# Shaping a minibinder against an Archaeoglobus DUF2383 protein

The target is a DUF2383 domain-containing protein from Archaeoglobus sp., possibly just one domain of the full protein. The binder is a helical minibinder of 84 residues.

Target sequence: MPTLIISFIVEAEEKIAGCLESLAEVRGDAKDELKKIAEECRNDAKQLERIFKETVVELSLEPLEGFDVVSLRTEIEGLLNSKDKVTGLTEVLSKHEKLYTSFSKSISSISPETSMQLKKMLRKKEKHKKYLESLK

Starting binder: MSRRERDDYRFLRFIYRLLAQFEAEDEGASEAEARAIARAVYDRGLSEADLERLRRRFGGRNAERLRRIGISERMIREIRRLLQ

This is the structural model for those sequences.
């Protein structure tokens, strides 16, 4: 069965936002920024849902190489439930960047506009990861 | 029909295609054959009869199968909302 990477990216954004909100409750020194990043993730999930509805009907259902939803979902959930949430979030964001990159490449010939939107979101994820790395 | 209504129709049409693929696989079709059968279902368009079939038959089993292939819980909730 083909795997729908963008729908999974939506799920991951929501899980990351939840983890950031939990982290904000215990890292008072970073509370405001962590909550800001979480809100950005939730807004990105909404935008990705709209992108999904606008583009998915035009996509091939062929599998993307190297993408296994069940394994990736399990791995992400494990990382976000770890006791070291900063490290877990950083590792999840690295995986998330790969998903954005993979989907942006796969859709670029079909919808360059959508590919550009995904690249803008990817740059935002790179910033989020750098911030989390500074909290280690 | 508004842009939102067109997008919602296209989304449900796509979901119905995925369910057709599951059904074909359950009937023993290869992955390639099931995709071709589902594509033919998609190409016909989503009739009122198809919508009623989807409303009646969309349940936890189909939702779980969609989740396994990557459809988010958020999108499952959206499918349910649109089928009300």
């Amino acid at each position: 069965m083909p795997t729908l990477i963008i729908s999974f990216i939506v799920e991951a954004e929501e899980k990351i936002a939840g983890c950031l909100e939990s982290l904000a409750e215990v890292r008072g020194d970073a509370k405001d920024e962590l909550k800001k990043i979480a809100e950005e993730c939730r807004n990105d999930a909404k935008q990705l849902e709209r992108i999904f509805k606008e583009t998915v009907v035009e996509l091939s259902l062929e599998p993307l190489e190297g993408f296994d939803v069940v394994s990736l979902r399990t791995e992400i959930e494990g990382l976000l439930n770890s006791k070291d949430k900063v490290t877990g979030l950083t590792e999840v964001l690295s995986k998330h960047e790969k998903l954005y990159t993979s989907f942006s490449k796969s859709i670029s010939s079909i919808s360059p506009e959508t590919s550009m939107q995904l690249k803008k979101m990817l740059r935002k994820k790179e910033k989020h990861k750098k911030y989390l790395e500074s909290l280690k | 029909m508004s842009r939102r209504e067109r997008d919602d129709y296209r989304f449900l049409r796509f979901i119905y295609r995925l369910l057709a693929q599951f059904e074909a696989e359950d009937e023993g079709a290869s992955e390639a054959e099931a995709r071709a059968i589902a594509r033919a279902v998609y190409d016909r368009g989503l009739s009122e009869a198809d919508l009623e079939r989807l409303r009646r038959r969309f349940g936890g089993r189909n939702a779980e199968r969609l989740r396994r292939i990557g459809i988010s819980e958020r999108m499952i909730r959206e499918i349910r909302r649109l089928l009300q």

The site takes in the target's N-terminal residues, Met1 to Leu4, the helix that follows, a helical stretch from Lys46 to Val57, the loop around Leu61 and the helix carrying Arg73. It mixes hydrophobic side chains, such as Leu4 and Phe52, with charged ones, such as Glu11, Glu49 and Lys53.

Every structure and every effect on binding here is inferred by computation, not observed in an experiment. Each mutant carries swaps in the binder and is compared with the reference, the best design so far, beginning with the starting binder.

## 1. Phe11Tyr, Gln21Asn and Glu73Gln

With Phe11Tyr, Gln21Asn and Glu73Gln, the modelled interaction gets weaker. In the reference, Phe11 of the binder's first helix rests against target Phe52 and Lys53, while Gln21 only grazes the target and Glu73 has no lasting partner on it. A hydroxyl could be awkward in the nonpolar contact at position 11, but the mutant cannot be placed reliably, and the swaps cannot be judged separately.

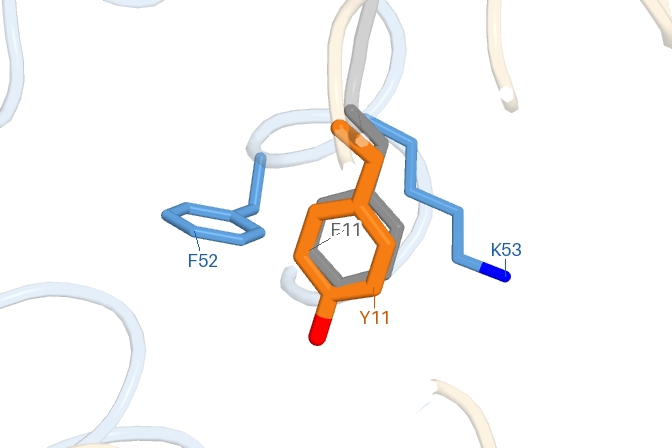
Phe11Tyr beside target Phe52 and Lys53, with the old side chain gray, the new one orange and the target's residues blue. Dashes in these pictures mark polar contacts in a single prediction; the description keeps to bonds found in a majority of the models.

## 2. Tyr42Phe, Arg68Lys and Ile69Ser

Tyr42Phe, Arg68Lys and Ile69Ser leave the modelled interaction about the same. In the binder's fourth helix, Lys68 settles against target Val70, which the arginine only brushed. The small Ser69 gives up the isoleucine's packing on target Met1 and its backbone hydrogen bond to Leu4, and in the second helix Phe42 eases away from target Val57.

Binder Phe14 also loses target Leu4, and binder Arg67 its salt bridge to target Glu11. The contacts do not explain why all this costs so little.

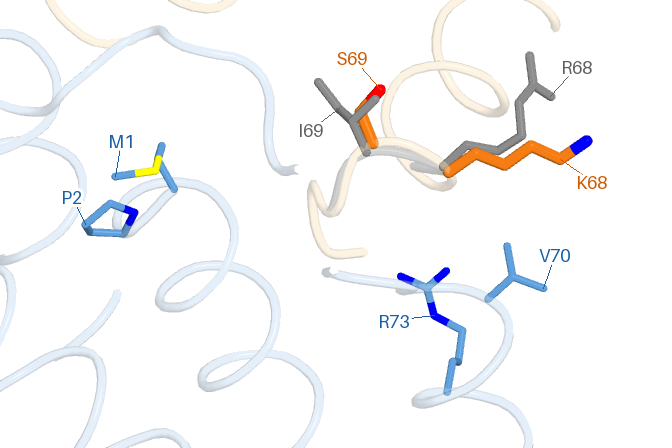
Ile69Ser and Arg68Lys with target Met1, Pro2, Val70 and Arg73.

## 3. Phe14Tyr

Phe14Tyr alone weakens the modelled interaction. The phenylalanine, on the first helix, lies among target Leu4, Phe52, Val56 and Leu61, a thoroughly hydrophobic patch. Tyrosine keeps the ring but adds a hydroxyl that needs water or a hydrogen-bond partner. This particular design may not accommodate it, although there is no dependable model of the mutant complex to check.

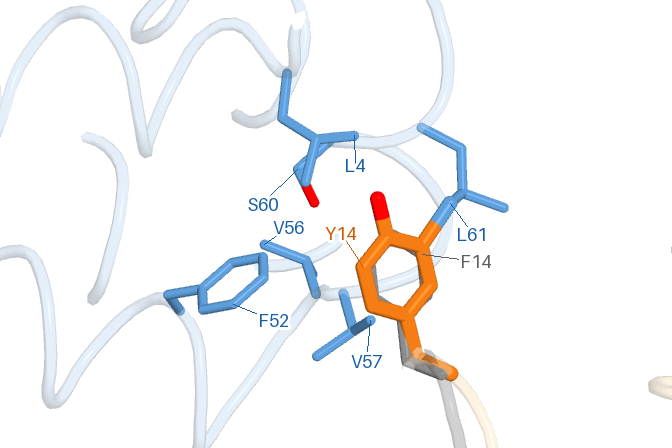
Phe14Tyr among target Leu4, Phe52, Val56 and Leu61.

## 4. Glu31Lys, Ser72Glu and Glu73Asn

Combining Glu31Lys, Ser72Glu and Glu73Asn gives a weaker modelled interaction. Binder Glu31 hydrogen-bonds to the backbone of target Met1, and lysine cannot accept such a bond. Ser72, in the loop before the binder's fifth helix, bonds through its backbone to target Ser7 and sits against target Glu11, where another glutamate could be repelled. Glu73 has no regular contact to lose. The mutant's placement is uncertain, so these remain possibilities.

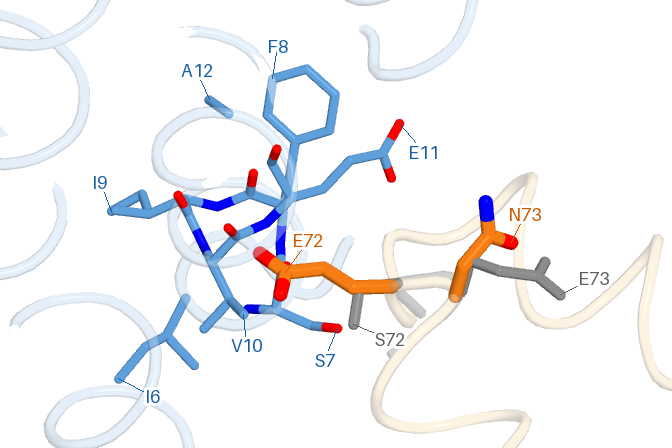
Ser72Glu and Glu73Asn, overlaid on the reference pose, near target Ser7, Phe8 and Glu11.

## 5. Arg67Tyr, Arg74His and Glu78Arg

The modelled interaction weakens with Arg67Tyr, Arg74His and Glu78Arg. All the original residues form salt bridges: Arg67 with target Glu11, Arg74 with target Glu14 and Glu49, and Glu78 with target Lys53. The swaps remove or largely remove the positive charges and reverse the negative one. No convincing complex emerges, and lost charge complementarity is a reasonable explanation for the set as a whole.

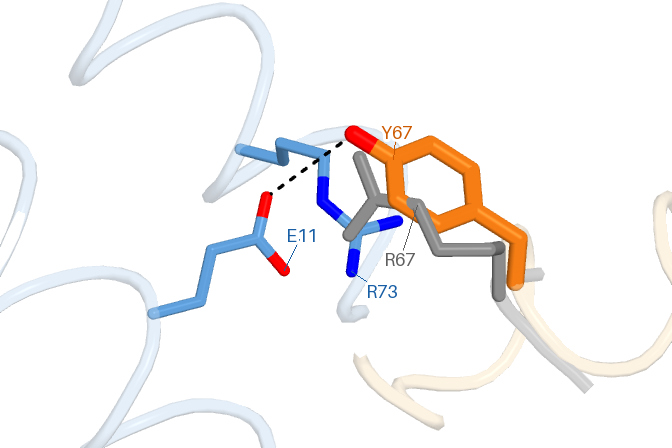
Arg67Tyr with target Glu11 and Arg73.

## 6. Glu25Val

Glu25Val makes no real difference to the modelled interaction. Glu25, on the first helix, has no persistent contact with the target, so there is little to lose by removing its charge. The mutant's position on the target is unresolved, however, which leaves this neutral result in some doubt. The starting binder remains the reference.

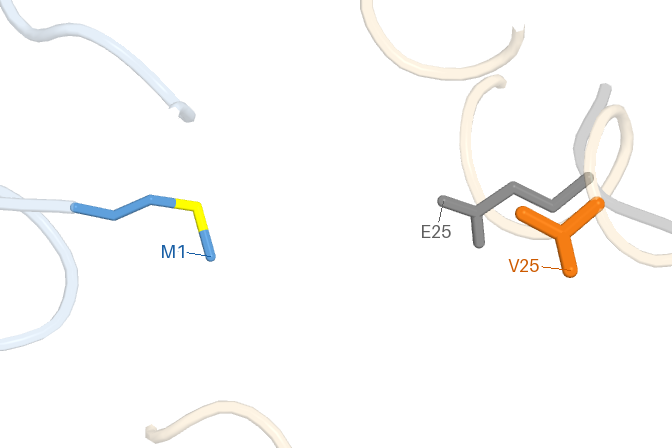
Glu25Val near target Met1.

## 7. Ile71Met

With Ile71Met, the modelled interaction gets stronger. From the loop between the fourth and fifth helices, isoleucine packs only against target Leu4. Methionine keeps that contact and also reaches target Phe52, while binder Met75 loses touch with target Ser7. The longer, unbranched chain probably fills this hydrophobic space better, and its sulfur is a good partner for an aromatic ring. This mutant becomes the reference.

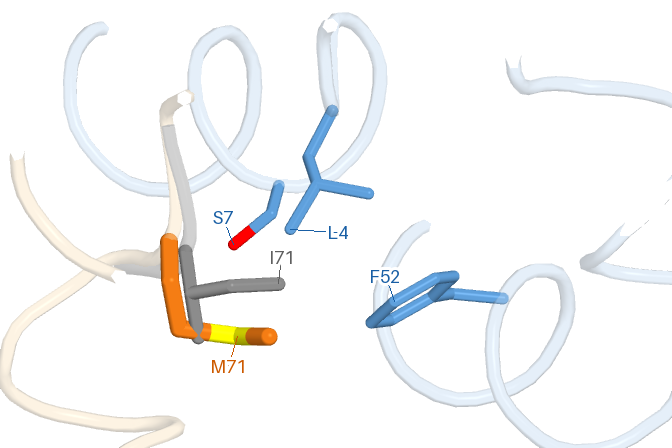
Ile71Met with target Leu4, Ser7 and Phe52.

## 8. Phe14Tyr, Ile69Met and Met71Phe

Phe14Tyr, Ile69Met and Met71Phe together make the modelled interaction much weaker. In the reference, all these positions gather around target Leu4. Phe14 and Met71 also share target Phe52, and Ile69 lies along target Met1 and Pro2. Reshaping these neighbours at once, with a rigid ring replacing a flexible chain, may overcrowd the patch, though the complex is too uncertain to locate a clash.

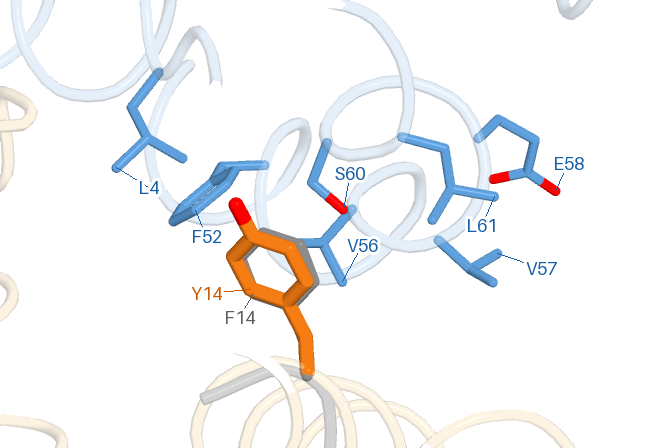
Phe14Tyr with target Leu4, Phe52, Val56 and Leu61.

## 9. Phe14Tyr

Phe14Tyr by itself, now alongside Met71, leaves the modelled interaction essentially unchanged. The ring keeps target Leu4 and Leu61 and trades Phe52 for Val56, an apparently even exchange. Compare mutant 3, where the same swap was unfavorable. With Met71 covering target Phe52, position 14 may be freer to shift. The swap is not kept.

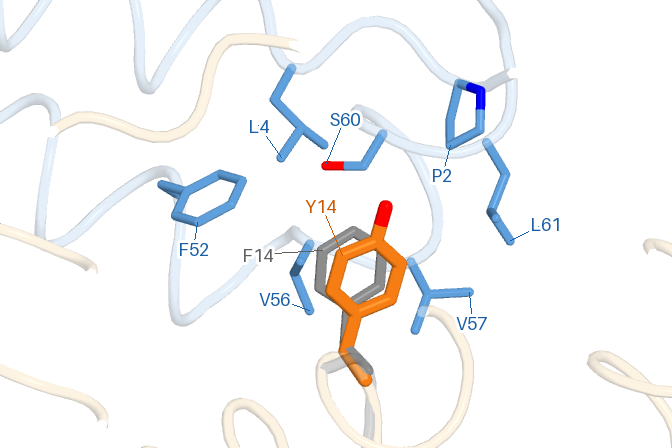
Phe14Tyr beside target Leu4, Phe52, Val56, Val57 and Leu61.

## 10. Arg17Gln

The modelled interaction holds about level with Arg17Gln. Although this first-helix arginine lay against target Leu61 in the starting design, it has no consistent contact in the current reference, and neither does the glutamine. Its charge seems to matter little here, and the reference stays as it is.

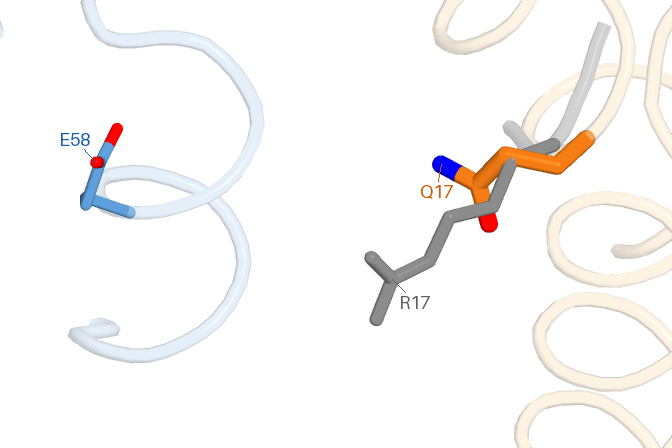
Arg17Gln near target Glu58.

## 11. Asp7Trp, Gln21Met and Gly70Arg

Asp7Trp, Gln21Met and Gly70Arg sharply weaken the modelled interaction. Binder Asp7 sits against the like-charged target Glu54, and Gln21 just brushes target Pro2. Gly70 brings the binder's loop close enough for backbone hydrogen bonds with target Ser7 and Phe8. Arginine might not fit there or adopt glycine's backbone angles, but the bulky tryptophan could also interfere. The mutant has no well-defined placement to distinguish these ideas.

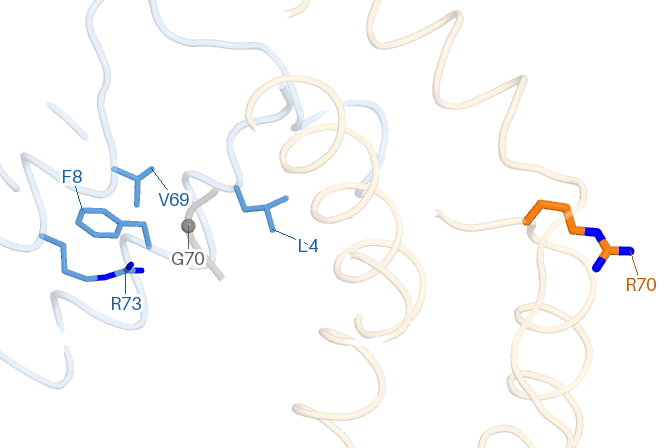
Gly70Arg, overlaid on the reference pose, with target Leu4, Phe8, Val69 and Arg73.

## 12. Arg67Tyr, Ser72Arg and Met75Arg

A far weaker modelled interaction follows from Arg67Tyr, Ser72Arg and Met75Arg, and no credible complex is found. Tyrosine cannot keep the salt bridge from position 67 to target Glu11. Arg72 could in principle replace it, but needs much more room than serine. Met75, on the fifth helix, packs against target Glu49, Phe52 and Lys53, so arginine there risks burying a charge beside a lysine. Any of these could contribute.

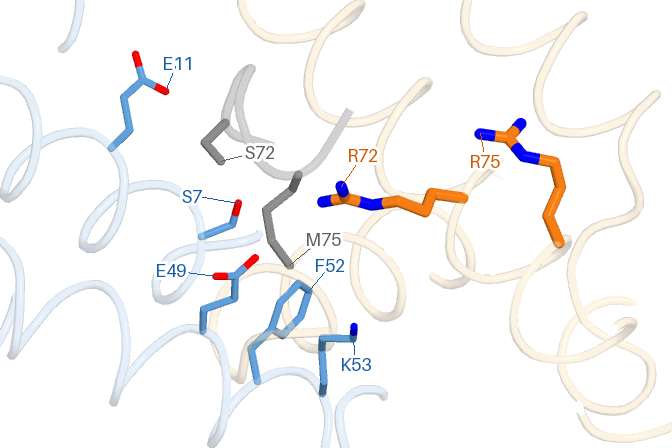
Met75Arg and Ser72Arg, overlaid on the reference pose, with target Ser7, Glu11, Glu49, Phe52 and Lys53.

## 13. Met71Phe, Met75Glu and Glu78Phe

With Met71Phe, Met75Glu and Glu78Phe, the modelled interaction gets much weaker. Both methionines touch target Phe52 in the reference. One becomes a stiff ring, and the other an acid next to target Glu49, while Phe78 cannot form the salt bridge to target Lys53. Packing and charge pairing may both suffer, though the mutant's binding mode is unresolved.

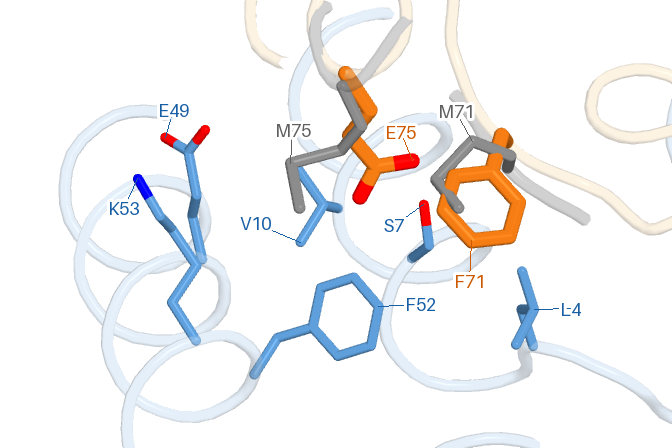
Met75Glu and Met71Phe, overlaid on the reference pose, with target Leu4, Glu49, Phe52 and Lys53.

## 14. Asp7Ile, Tyr9Arg and Glu31Gln

Asp7Ile, Tyr9Arg and Glu31Gln strengthen the modelled interaction. Early in the first helix, Ile7 replaces an acid that faced target Glu54 and packs against both that residue and target Lys53. Gln31 preserves the hydrogen bond to the backbone of target Met1, so that bond needs no charge. Position 9 makes no sustained contact with either side chain.

Trading repulsion for packing at position 7 is a plausible explanation, but it is not tested alone. All three swaps pass into the new reference.

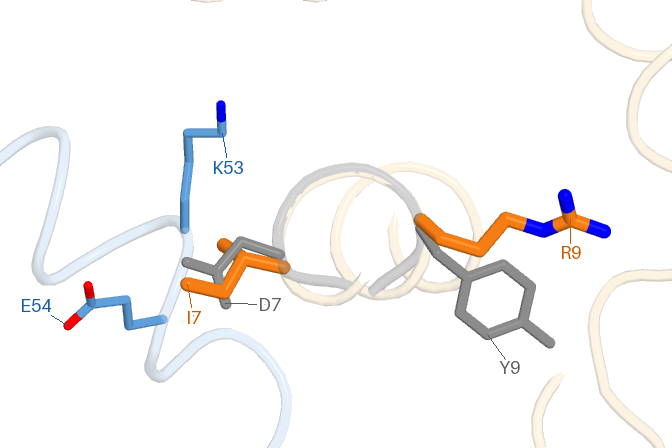
Asp7Ile and Tyr9Arg with target Lys53 and Glu54.

## 15. Phe14Tyr, Arg17Gln and Gln21Ala

With Phe14Tyr, Arg17Gln and Gln21Ala, the modelled interaction gets much stronger. Tyr14 keeps target Leu4 and Val56, leaves Phe52 and adds Val57 and Leu61. Gln17 rests on target Leu61, where the arginine had no steady hold. Ala21 packs against target Met1, whereas the glutamine only skimmed Pro2.

Binder Leu18 and Glu25 also meet target Met1, which binder Ile69 releases, and binder Arg35 gains target Leu61. The small alanine may make room for the target's N-terminus against the first helix. Phe14Tyr and Arg17Gln were each neutral on the previous reference, but the background has changed and Gln21Ala is never tested alone, so the gain belongs to the combination. It becomes the reference.

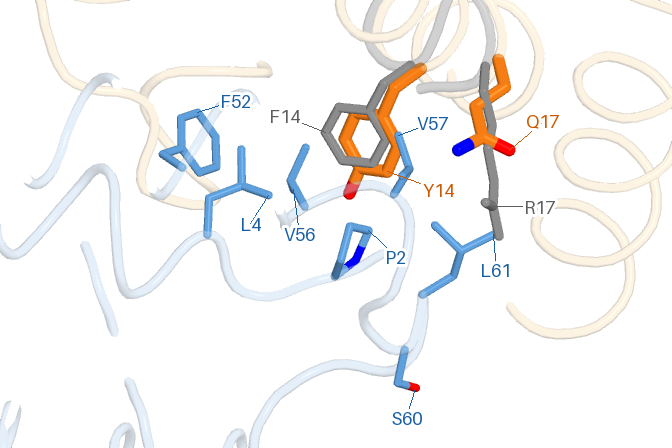
Phe14Tyr and Arg17Gln with target Pro2, Leu4, Phe52, Val56, Val57 and Leu61.

## 16. Leu82Phe

Leu82Phe greatly weakens the modelled interaction. The leucine, near the end of the fifth helix, makes only glancing contact with target Lys53, and the phenylalanine makes none that lasts.

The larger changes lie elsewhere. Binder Ile7 loses target Lys53 and Glu54, and binder Asp8 its salt bridge to Lys53. Binder Leu18 gains target Leu4, and binder Arg67 packs on target Arg73 while nearing the like-charged Lys15. The ring may disturb how the binder's helices fit together, shifting the interface indirectly.

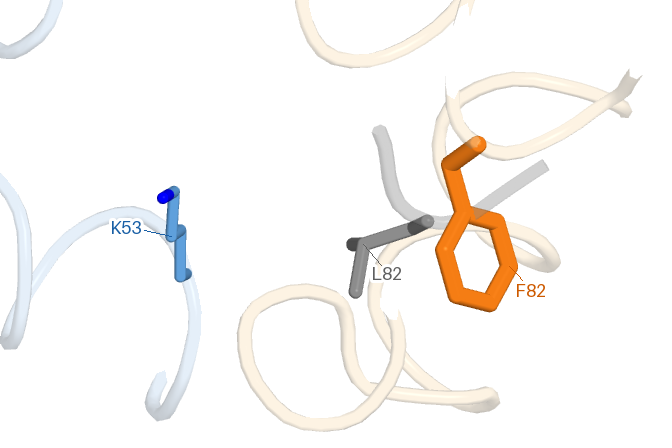
Leu82Phe near target Lys53.

## 17. Ile7Glu, Arg67Glu and Met71Val

The modelled interaction is far weaker with Ile7Glu, Arg67Glu and Met71Val. Glu7 puts an acid back beside target Glu54, Glu67 replaces the salt-bridge partner of target Glu11 with a like charge, and Val71 is probably too short to reach from target Leu4 to Phe52. Each is a plausible liability, but no trustworthy complex is available to confirm any of them.

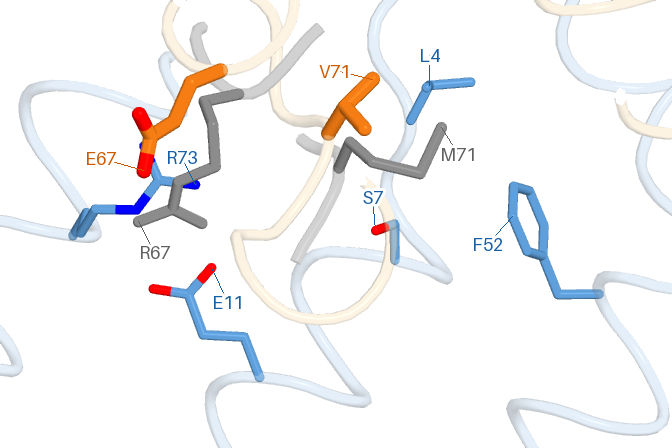
Met71Val and Arg67Glu with target Leu4, Ser7, Glu11, Phe52 and Arg73.

## What this target wants from a binder

The best design is mutant 15, carrying Asp7Ile, Tyr9Arg, Phe14Tyr, Arg17Gln, Gln21Ala, Glu31Gln and Ile71Met. Its modelled interaction is far stronger than the starting binder's, and its interface is predicted with confidence.

Final binder: MSRRERIDRRFLRYIYQLLAAFEAEDEGASQAEARAIARAVYDRGLSEADLERLRRRFGGRNAERLRRIGMSERMIREIRRLLQ

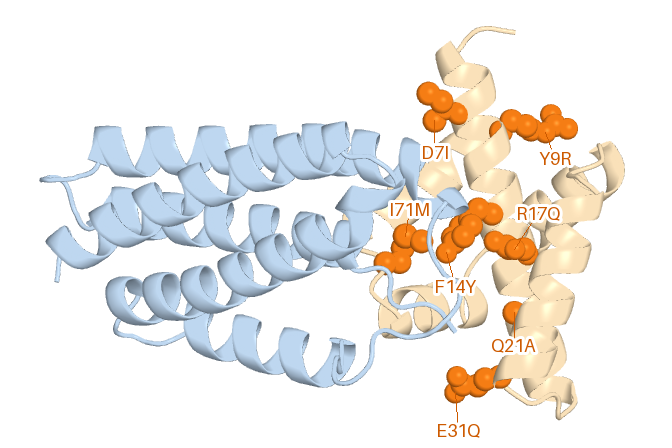
The final complex, with the target pale blue, the binder pale orange and the side chains that differ from the start as orange spheres.

The predictions favor hydrophobic cover over target Leu4, Phe52, Val56, Val57 and Leu61, supplied by aromatic rings at binder positions 11 and 14 and flexible methionines at 71 and 75. Methionine at 71 is the only swap that improves the model on its own. Tyrosine at 14 depends on context, doing best in the design with Gln17 and a small Ala21, where target Met1 lies against the first helix.

Around that core, the favored design pairs charges: binder Arg67 with target Glu11, Arg74 with target Glu14 and Glu49, and Asp8 and Glu78 with target Lys53. It has a nonpolar side chain at 7 and a hydrogen-bonding glutamine at 31, and keeps Gly70 and Ser72 small where the loop bonds to the target.

The predictions argue against phenylalanine at 82, despite how little that position touches the target. Less firmly, since these swaps come only in groups, they also argue against an acid facing target Glu54, broken salt bridges, a charge at 75 and bulky residues in the loop.